# Reading a nanobody interface, one variant at a time

The target is a PTS EIIB type-2 domain-containing protein from Clostridia.

Target sequence: MKRIMAVCGSGLGSSFMVEMNITEVLRELGVEDQYEASHTSLADVTASDADIFVTGLDLADSASHLPELIVLDSLLDRDELKRKISEKLGL

Starting nanobody, numbered sequentially along the chain: QLQLVESGGGLVQAGGSLRLSCTASGSYTVMGWFRQGPGKEREFVAYISVSDGSTYYADSVKGRFTISRDNAKNTLYLQMNSLKSEDTAVYYCAASQRRGSIYRFVWGKGTRVTVSS

Predicted starting complex, target first:
Amino acid sequence: MKRIMAVCGSGLGSSFMVEMNITEVLRELGVEDQYEASHTSLADVTASDADIFVTGLDLADSASHLPELIVLDSLLDRDELKRKISEKLGL
Amino acid sequence: QLQLVESGGGLVQAGGSLRLSCTASGSYTVMGWFRQGPGKEREFVAYISVSDGSTYYADSVKGRFTISRDNAKNTLYLQMNSLKSEDTAVYYCAASQRRGSIYRFVWGKGTRVTVSS
Repeated sequence: MKRIMAVCGSGLGSSFMVEMNITEVLRELGVEDQYEASHTSLADVTASDADIFVTGLDLADSASHLPELIVLDSLLDRDELKRKISEKLGL
Repeated sequence: QLQLVESGGGLVQAGGSLRLSCTASGSYTVMGWFRQGPGKEREFVAYISVSDGSTYYADSVKGRFTISRDNAKNTLYLQMNSLKSEDTAVYYCAASQRRGSIYRFVWGKGTRVTVSS
């Protein structure tokens, strides 16, 4: 089981939405039984917390130490998320 | 452990109003509402932040739905006005709960809302 984690600022509201969107994208791509989604704040995250990380453009520099980082231009754009996850997973 | 119990669902005619409630037994950082219509994927509706009370709504419900929280009762509300048939769904309460160094969703069982024409 591989792990995908949404990373946001301290309020967690945006990562709450992004994690749900990740879960739906994984279902649409047919891999929901191979990946599990979670979220955390940038302050709490470590590189060992997941296999793939997802964050917004405004946090990208601060999150550059995370492996396999997907950076979203728009956190609410499900089409962008699906495209970038599909590319990361080689689908 | 955090538990979420929804109530307030039912049958309502288009143009009508309904208020959903979700009572939490435990602590959380964010609460919100999601919904899943017949044959559709689960979608975001609204959330409210515990820390500053800020709210956010999906475009499809903005101006018609209001999320609020009663801190004394640890209860989340969703006031749904001007209901449309496309609002028919099972509505789920959800919360973000800290589990060690990460946060996970905790989901309620859902409450059904049916909007008839």

Every structure and outcome here is computed, and none comes from a binding measurement.

## Trial 1: S101H

The starting nanobody cannot be placed reliably on the target, so its S101 has no contacts to describe. What does histidine do in its place?

Prediction: The variant ranks better and becomes the baseline. H101 rests against target D44 and D49, hydrogen bonds to D49 and makes a backbone hydrogen bond to target T40. A hydrogen bond donor with more reach than serine probably suits this acidic patch.

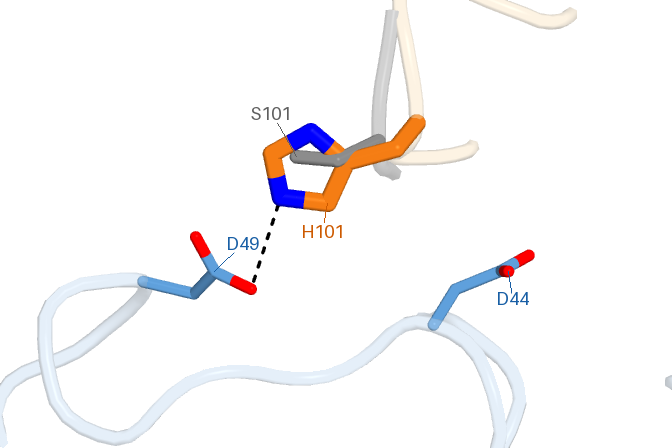
S101H beside target D44 and D49, with the old side chain in gray, the new one in orange and target residues in blue. These views use one predicted model apiece and draw its polar contacts as dashes; the description keeps to bonds found in a majority of the models.

## Trial 2: V30T

Binder V30 lies against target L12 and F16. How does threonine, similar in shape but more polar, compare?

Prediction: The ranking is about level, and the baseline stays. T30 keeps target F16 but loses L12, while binder R104 picks up target S38. The position seems to tolerate some polarity.

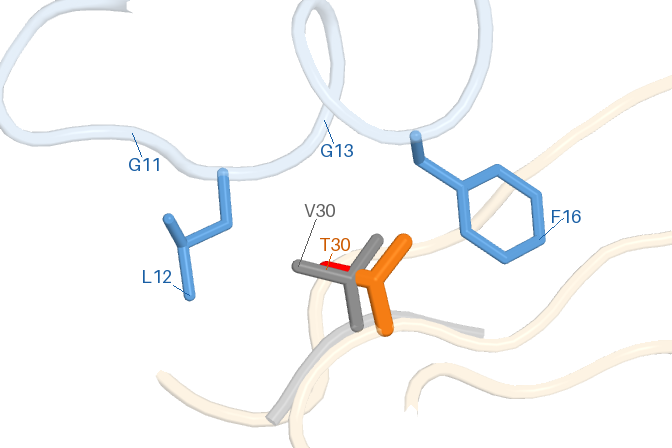
V30T with target G11, L12, G13 and F16.

## Trial 3: V30T/Y47L/I102H

Binder V30 touches target L12 and F16, binder Y47 covers target G13, F16 and M17, and binder I102 meets target M5 and D49. What happens when all three change?

Prediction: The predicted loss is large, and no dependable pose remains. V30T alone is neutral, so suspicion falls on Y47L, I102H or the combination, which this trial cannot separate.

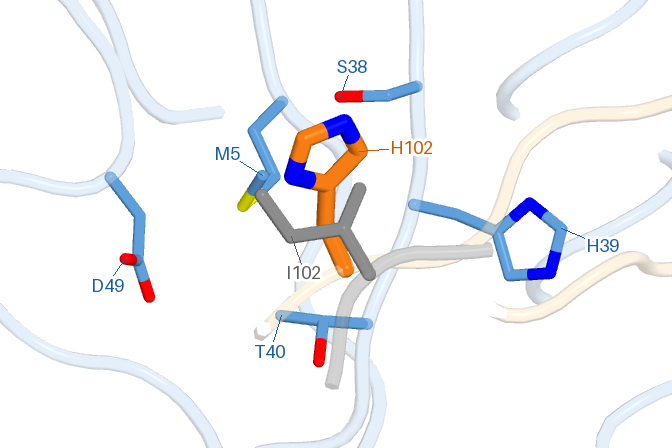
I102H with target M5, S38, H39, T40 and D49.

## Trial 4: H101Y

Binder H101 contacts target D44 and hydrogen bonds with target T40 and D49. How does a different ring fare here?

Prediction: Tyrosine makes a poorer predicted binder, whose position on the target is uncertain. It can donate a hydrogen bond, but its larger, rigid ring may hold the donor in an unsuitable place, and it cannot carry a positive charge.

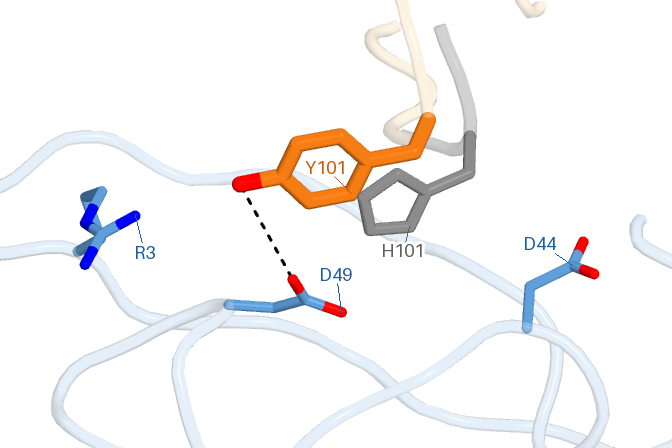
H101Y near target R3, D44 and D49.

## Trial 5: V30F/I102R/Y103H

Binder V30 sits on target L12 and F16, and binder I102 on target M5 and D49. Binder Y103 lies across target L12, H39 and T40, pairing its backbone with that of H39. What follows from replacing them together?

Prediction: The variant ranks far worse and has no reliable pose. Added bulk at 30, a charge at 102 or a smaller ring at 103 could each disturb packing, but none can be singled out.

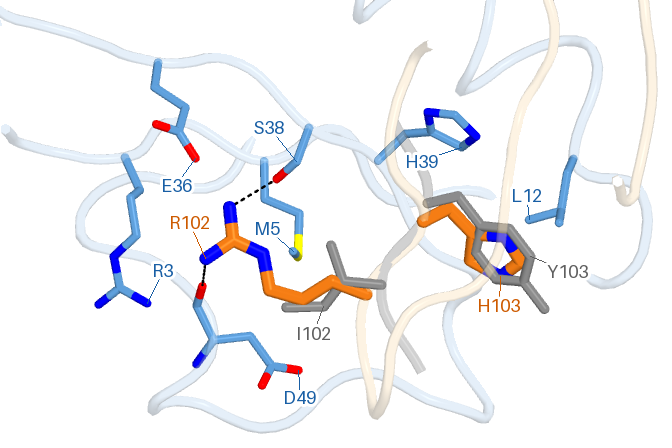
I102R/Y103H among target residues including M5, L12, H39 and D49.

## Trial 6: G32Y

Binder G32 only grazes target F16. What is the effect of putting an aromatic side chain where there is none?

Prediction: Predicted affinity falls sharply, and the complex can no longer be modelled with confidence. The absence of a side chain may be what leaves room for target F16.

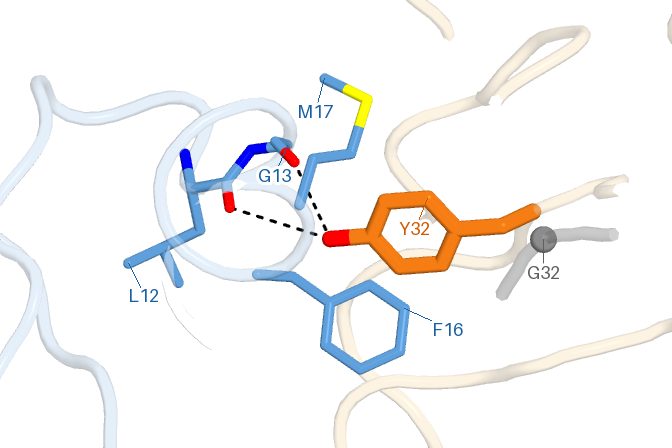
G32Y with target L12, G13, F16 and M17.

## Trial 7: V30Y

Binder V30 meets target L12 and F16 with a compact side chain. Does a much larger one change the result?

Prediction: There is little difference, so valine stays. Y30 touches the same target residues, suggesting that a ring fits here but adds nothing useful.

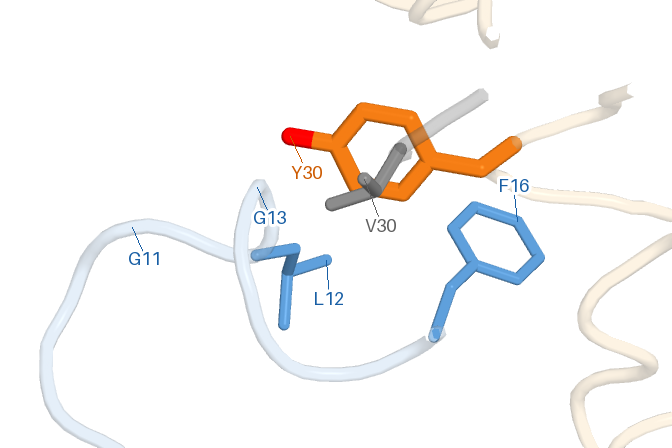
V30Y alongside target G11, L12, G13 and F16.

## Trial 8: G32E

Binder G32 sits at the edge of contact with target F16. How does a flexible, charged glutamate do there?

Prediction: It ranks worse, with no trustworthy pose. As with tyrosine, crowding is a plausible cause, and a charge beside a hydrophobic ring may carry a cost of its own.

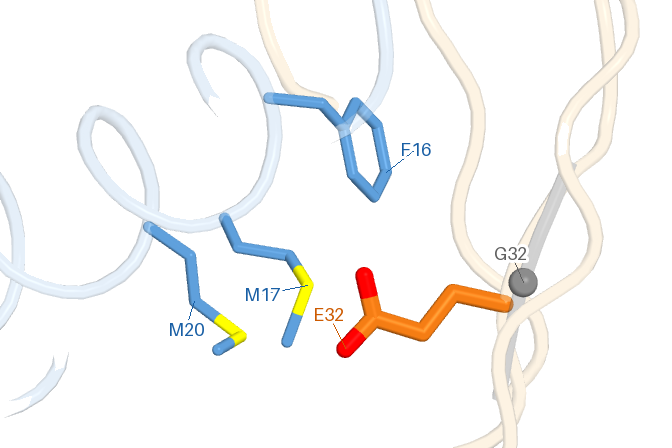
G32E with target F16, M17 and M20.

## Trial 9: H101R

Binder H101 faces target D44 and D49, with a backbone hydrogen bond to target T40. What does arginine make of these surroundings?

Prediction: The two rank about equally, and histidine remains in the baseline. R101 keeps the bond to target T40, hydrogen bonds to target T46 and the D44 backbone, and forms a salt bridge with target D49. Histidine and arginine both appear able to present donors to this patch, although the salt bridge brings no net advantage.

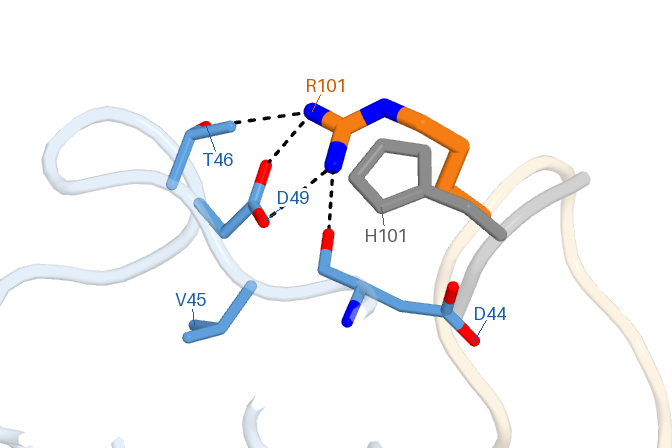
H101R beside target D44, V45, T46 and D49.

## Trial 10: S49I

Binder S49 has no consistent contact with the target. Does swapping it for isoleucine matter?

Prediction: Predicted affinity rises, and S49I joins the baseline. Binder I49 also lacks a steady target contact in this comparison, though binder R104 now leans on target S38. An indirect effect on the nanobody's shape is possible, but the contacts do not explain the gain.

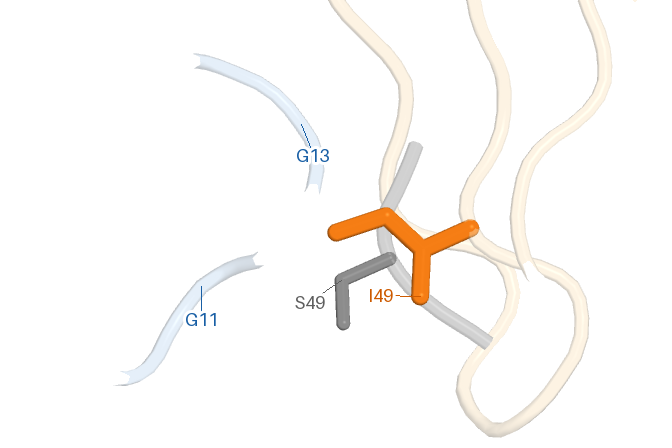
S49I with target G11 and G13.

## Trial 11: F105T

Binder F105 spreads over target F16, E19 and M20 and makes a backbone hydrogen bond to E19. What happens with a small polar residue instead?

Prediction: This is a better predicted binder and the new baseline. T105 retains target F16 and the backbone bond and adds a hydrogen bond to E19. It gives up M20, and binder R104 leaves target S38. The new bond, the reduced bulk or both may account for the gain.

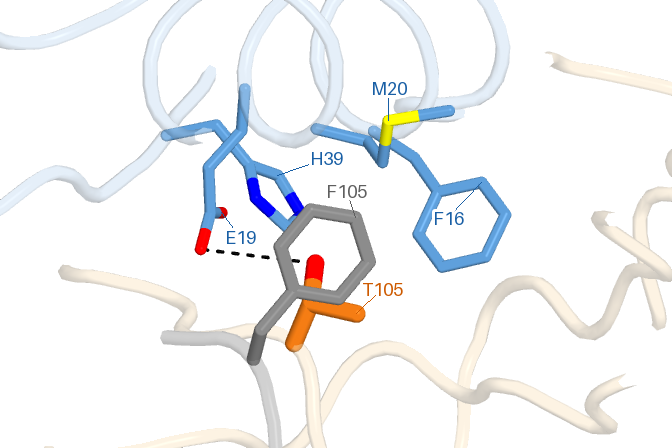
F105T with target F16, E19, M20 and H39.

## Trial 12: I102P

Binder I102 rests on target M5 and D49, between two binder residues that make backbone hydrogen bonds to the target. How does proline affect this stretch?

Prediction: The result is a predicted loss. P102 touches target S38 instead. Binder H101 trades its backbone bond to target T40 for other contacts with that residue, binder T105 loses its backbone bond to target E19, and binder E41 loses its salt bridge with target R78. A new contact between binder Y56 and target L76 does not compensate. Proline's constrained backbone probably distorts the loop.

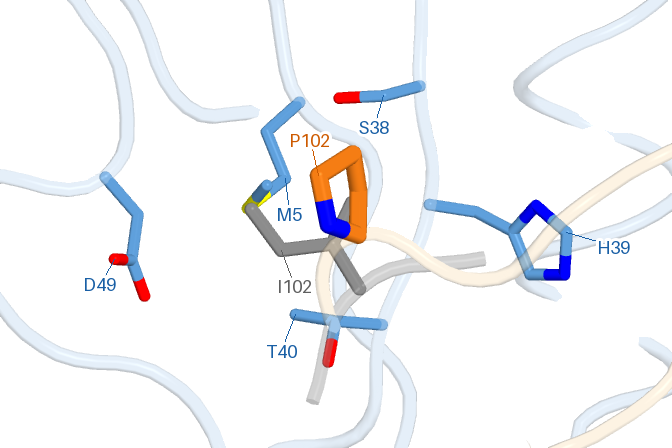
I102P near target M5, S38, H39, T40 and D49.

## Trial 13: V30F/G32I/S96R

All three binder positions border target F16. V30 now also touches target L12 and G13, G32 makes only glancing contact, and S96 hydrogen bonds to target H39. What does enlarging them all do?

Prediction: The design is a far poorer predicted binder and cannot be placed with confidence. Overfilling the space around target F16 would agree with the other mutations at 32, though the individual contributions are unknown.

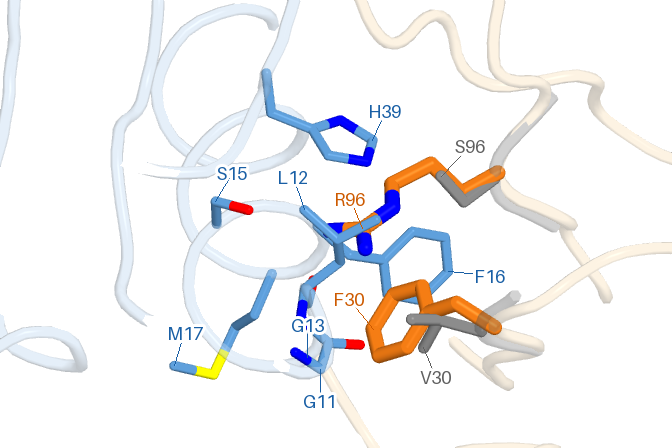
V30F/S96R, with the variant laid onto the earlier design's pose, near target residues including L12, G13, F16 and H39.

## Trial 14: Y103G

Binder Y103 contacts target L12, H39 and T40 and shares a backbone-to-backbone hydrogen bond with H39. What happens without its side chain?

Prediction: The variant ranks worse. G103 preserves the backbone pairing, but the ring's packing is gone. Binder I49 also loses a contact it has by now made with target G11, and binder I102 parts from target D49. Backbone bonding alone seems unable to replace the ring, and glycine may loosen the loop.

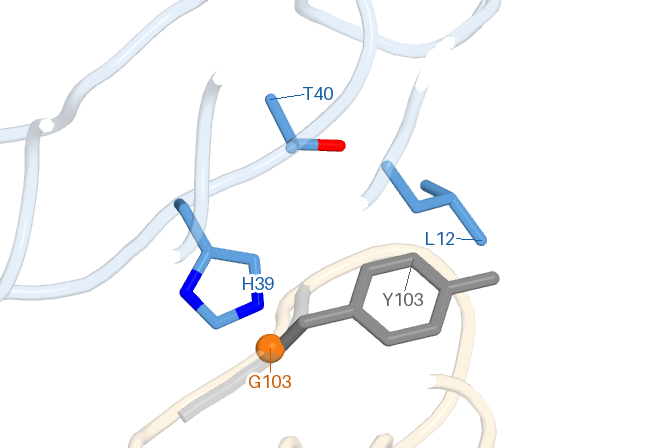
Y103G with target L12, H39 and T40.

## Trial 15: M31A/I49D/T105I

Binder M31 brushes target F16, and binder I49 touches target G11. Binder T105 sits on target F16 and hydrogen bonds to E19. How do these three mutations fare together?

Prediction: They give a predicted gain, and all enter the baseline. Binder A31 just reaches target F16, and binder D49 only skims target L12. I105 packs against target F16, E19 and M20, keeping the backbone bond to E19 but not threonine's additional one. Binder R104 regains target S38 and hydrogen bonds to the backbone of target A37. Renewed packing on M20 may help, but no single mutation can take the credit.

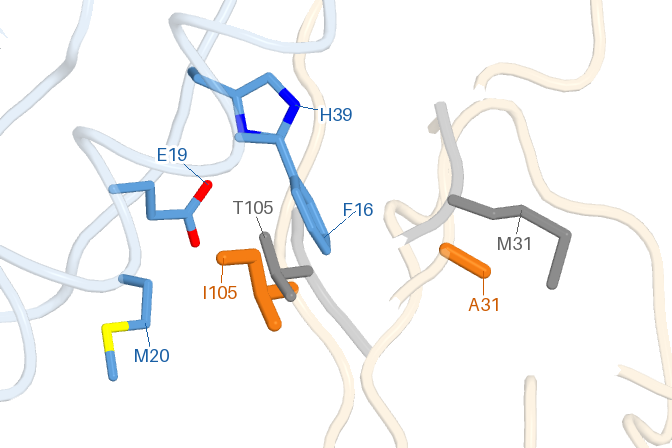
T105I/M31A with target F16, E19, M20 and H39.

## Trial 16: I105A

Binder I105 lies against target F16, E19 and M20. What comes of trimming it to a methyl group?

Prediction: The design ranks better, so A105 is carried forward. It still reaches target F16 and M20 and keeps the backbone bond to E19. Binder A94 gains target M20 and binder W107 gains target E24, suggesting that less bulk lets the surfaces settle together. There are apparent costs: binder Y47 loses target M17, binder R104 loses its bond to target A37, and binder E41 approaches the similarly charged target D79.

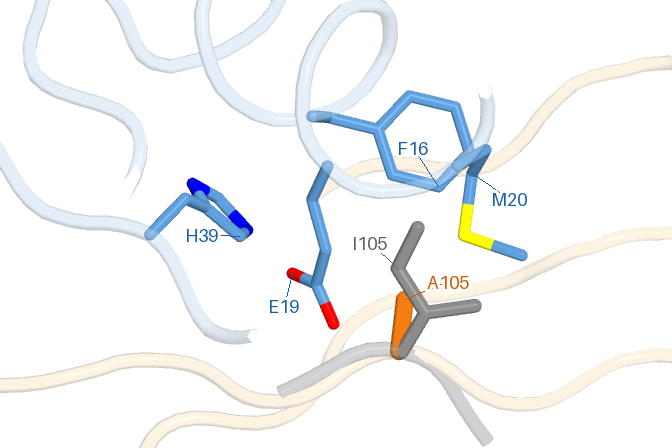
I105A beside target F16, E19, M20 and H39.

## Trial 17: V30M

Binder V30 contacts target L12 and F16 in this baseline. How does a longer, flexible hydrophobic side chain compare?

Prediction: Predicted affinity falls. M30 keeps those contacts and adds target G13, but binder F34 comes away from target F16. Since tyrosine is tolerated in an earlier baseline, size alone is an unlikely cause. Methionine may instead shift how F16 sits against the nanobody.

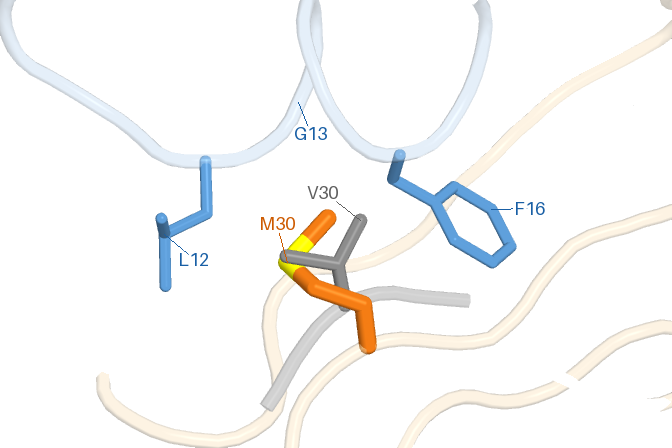
V30M with target L12, G13 and F16.

## Trial 18: S96G

Binder S96 nestles against target F16 and H39 and hydrogen bonds to H39. What does removing this short side chain do?

Prediction: The variant ranks far worse. G96 hardly reaches either residue, and the hydrogen bond disappears. Binder W107 loses target E24, while binder E41 and R42 move away from like charges at target D79 and R27, respectively. Serine probably supplies both a snug fit and a well-placed hydroxyl.

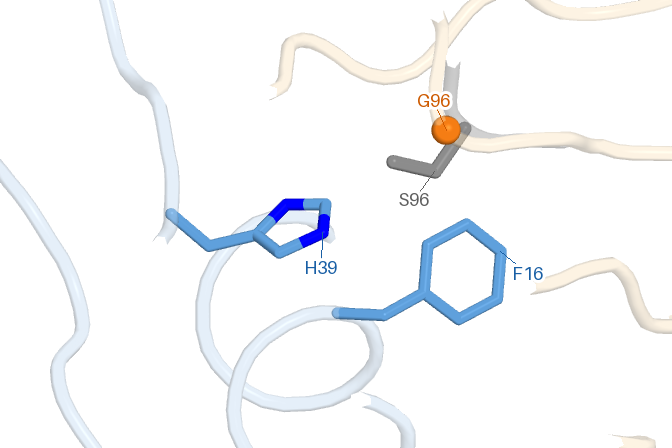
S96G with target F16 and H39.

## The best design and what the target wants

The best design comes from trial 16. It carries M31A/S49D/S101H/F105A relative to the start, ranks far better than that design and has a confidently predicted interface.

Final sequence: QLQLVESGGGLVQAGGSLRLSCTASGSYTVAGWFRQGPGKEREFVAYIDVSDGSTYYADSVKGRFTISRDNAKNTLYLQMNSLKSEDTAVYYCAASQRRGHIYRAVWGKGTRVTVSS

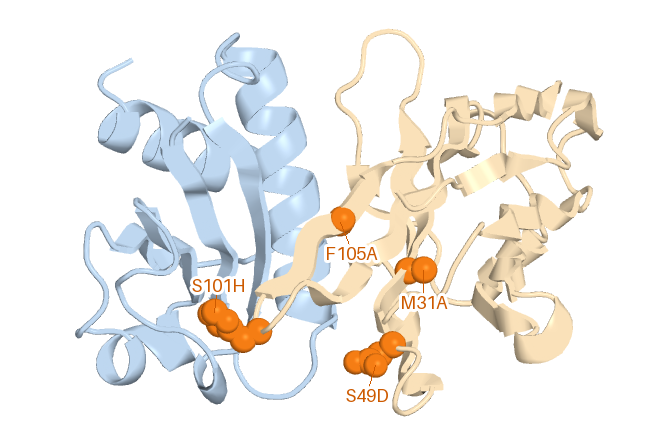
The final complex, with the target in pale blue, the binder in pale orange and side chains that differ from the start as orange spheres.

The predictions favor a binder that surrounds the target's helical F16 and M20 without crowding them. Binder V30, F34, Y47, A94, S96, A105 and W107 form this surface. Small residues do well within it: glycine at 32, alanine at 105 and serine at 96, where it also bonds to target H39. Position 30 accepts valine, threonine or tyrosine, while methionine ranks worse.

Along the target strand containing H39 and T40, the predictions favor backbone hydrogen bonds supported by binder I102 and the ring of binder Y103. Histidine or arginine at binder 101 suits the acidic target D44 and D49. Salt bridges join binder E41, R42 and R104 to target R78, E24 and E36, respectively, though no trial tests them directly. The separate contributions of binder A31 and D49 are also unresolved.

The predictions argue against bulk or negative charge at binder 32, tyrosine at 101, proline at 102 and glycine at 96 or 103.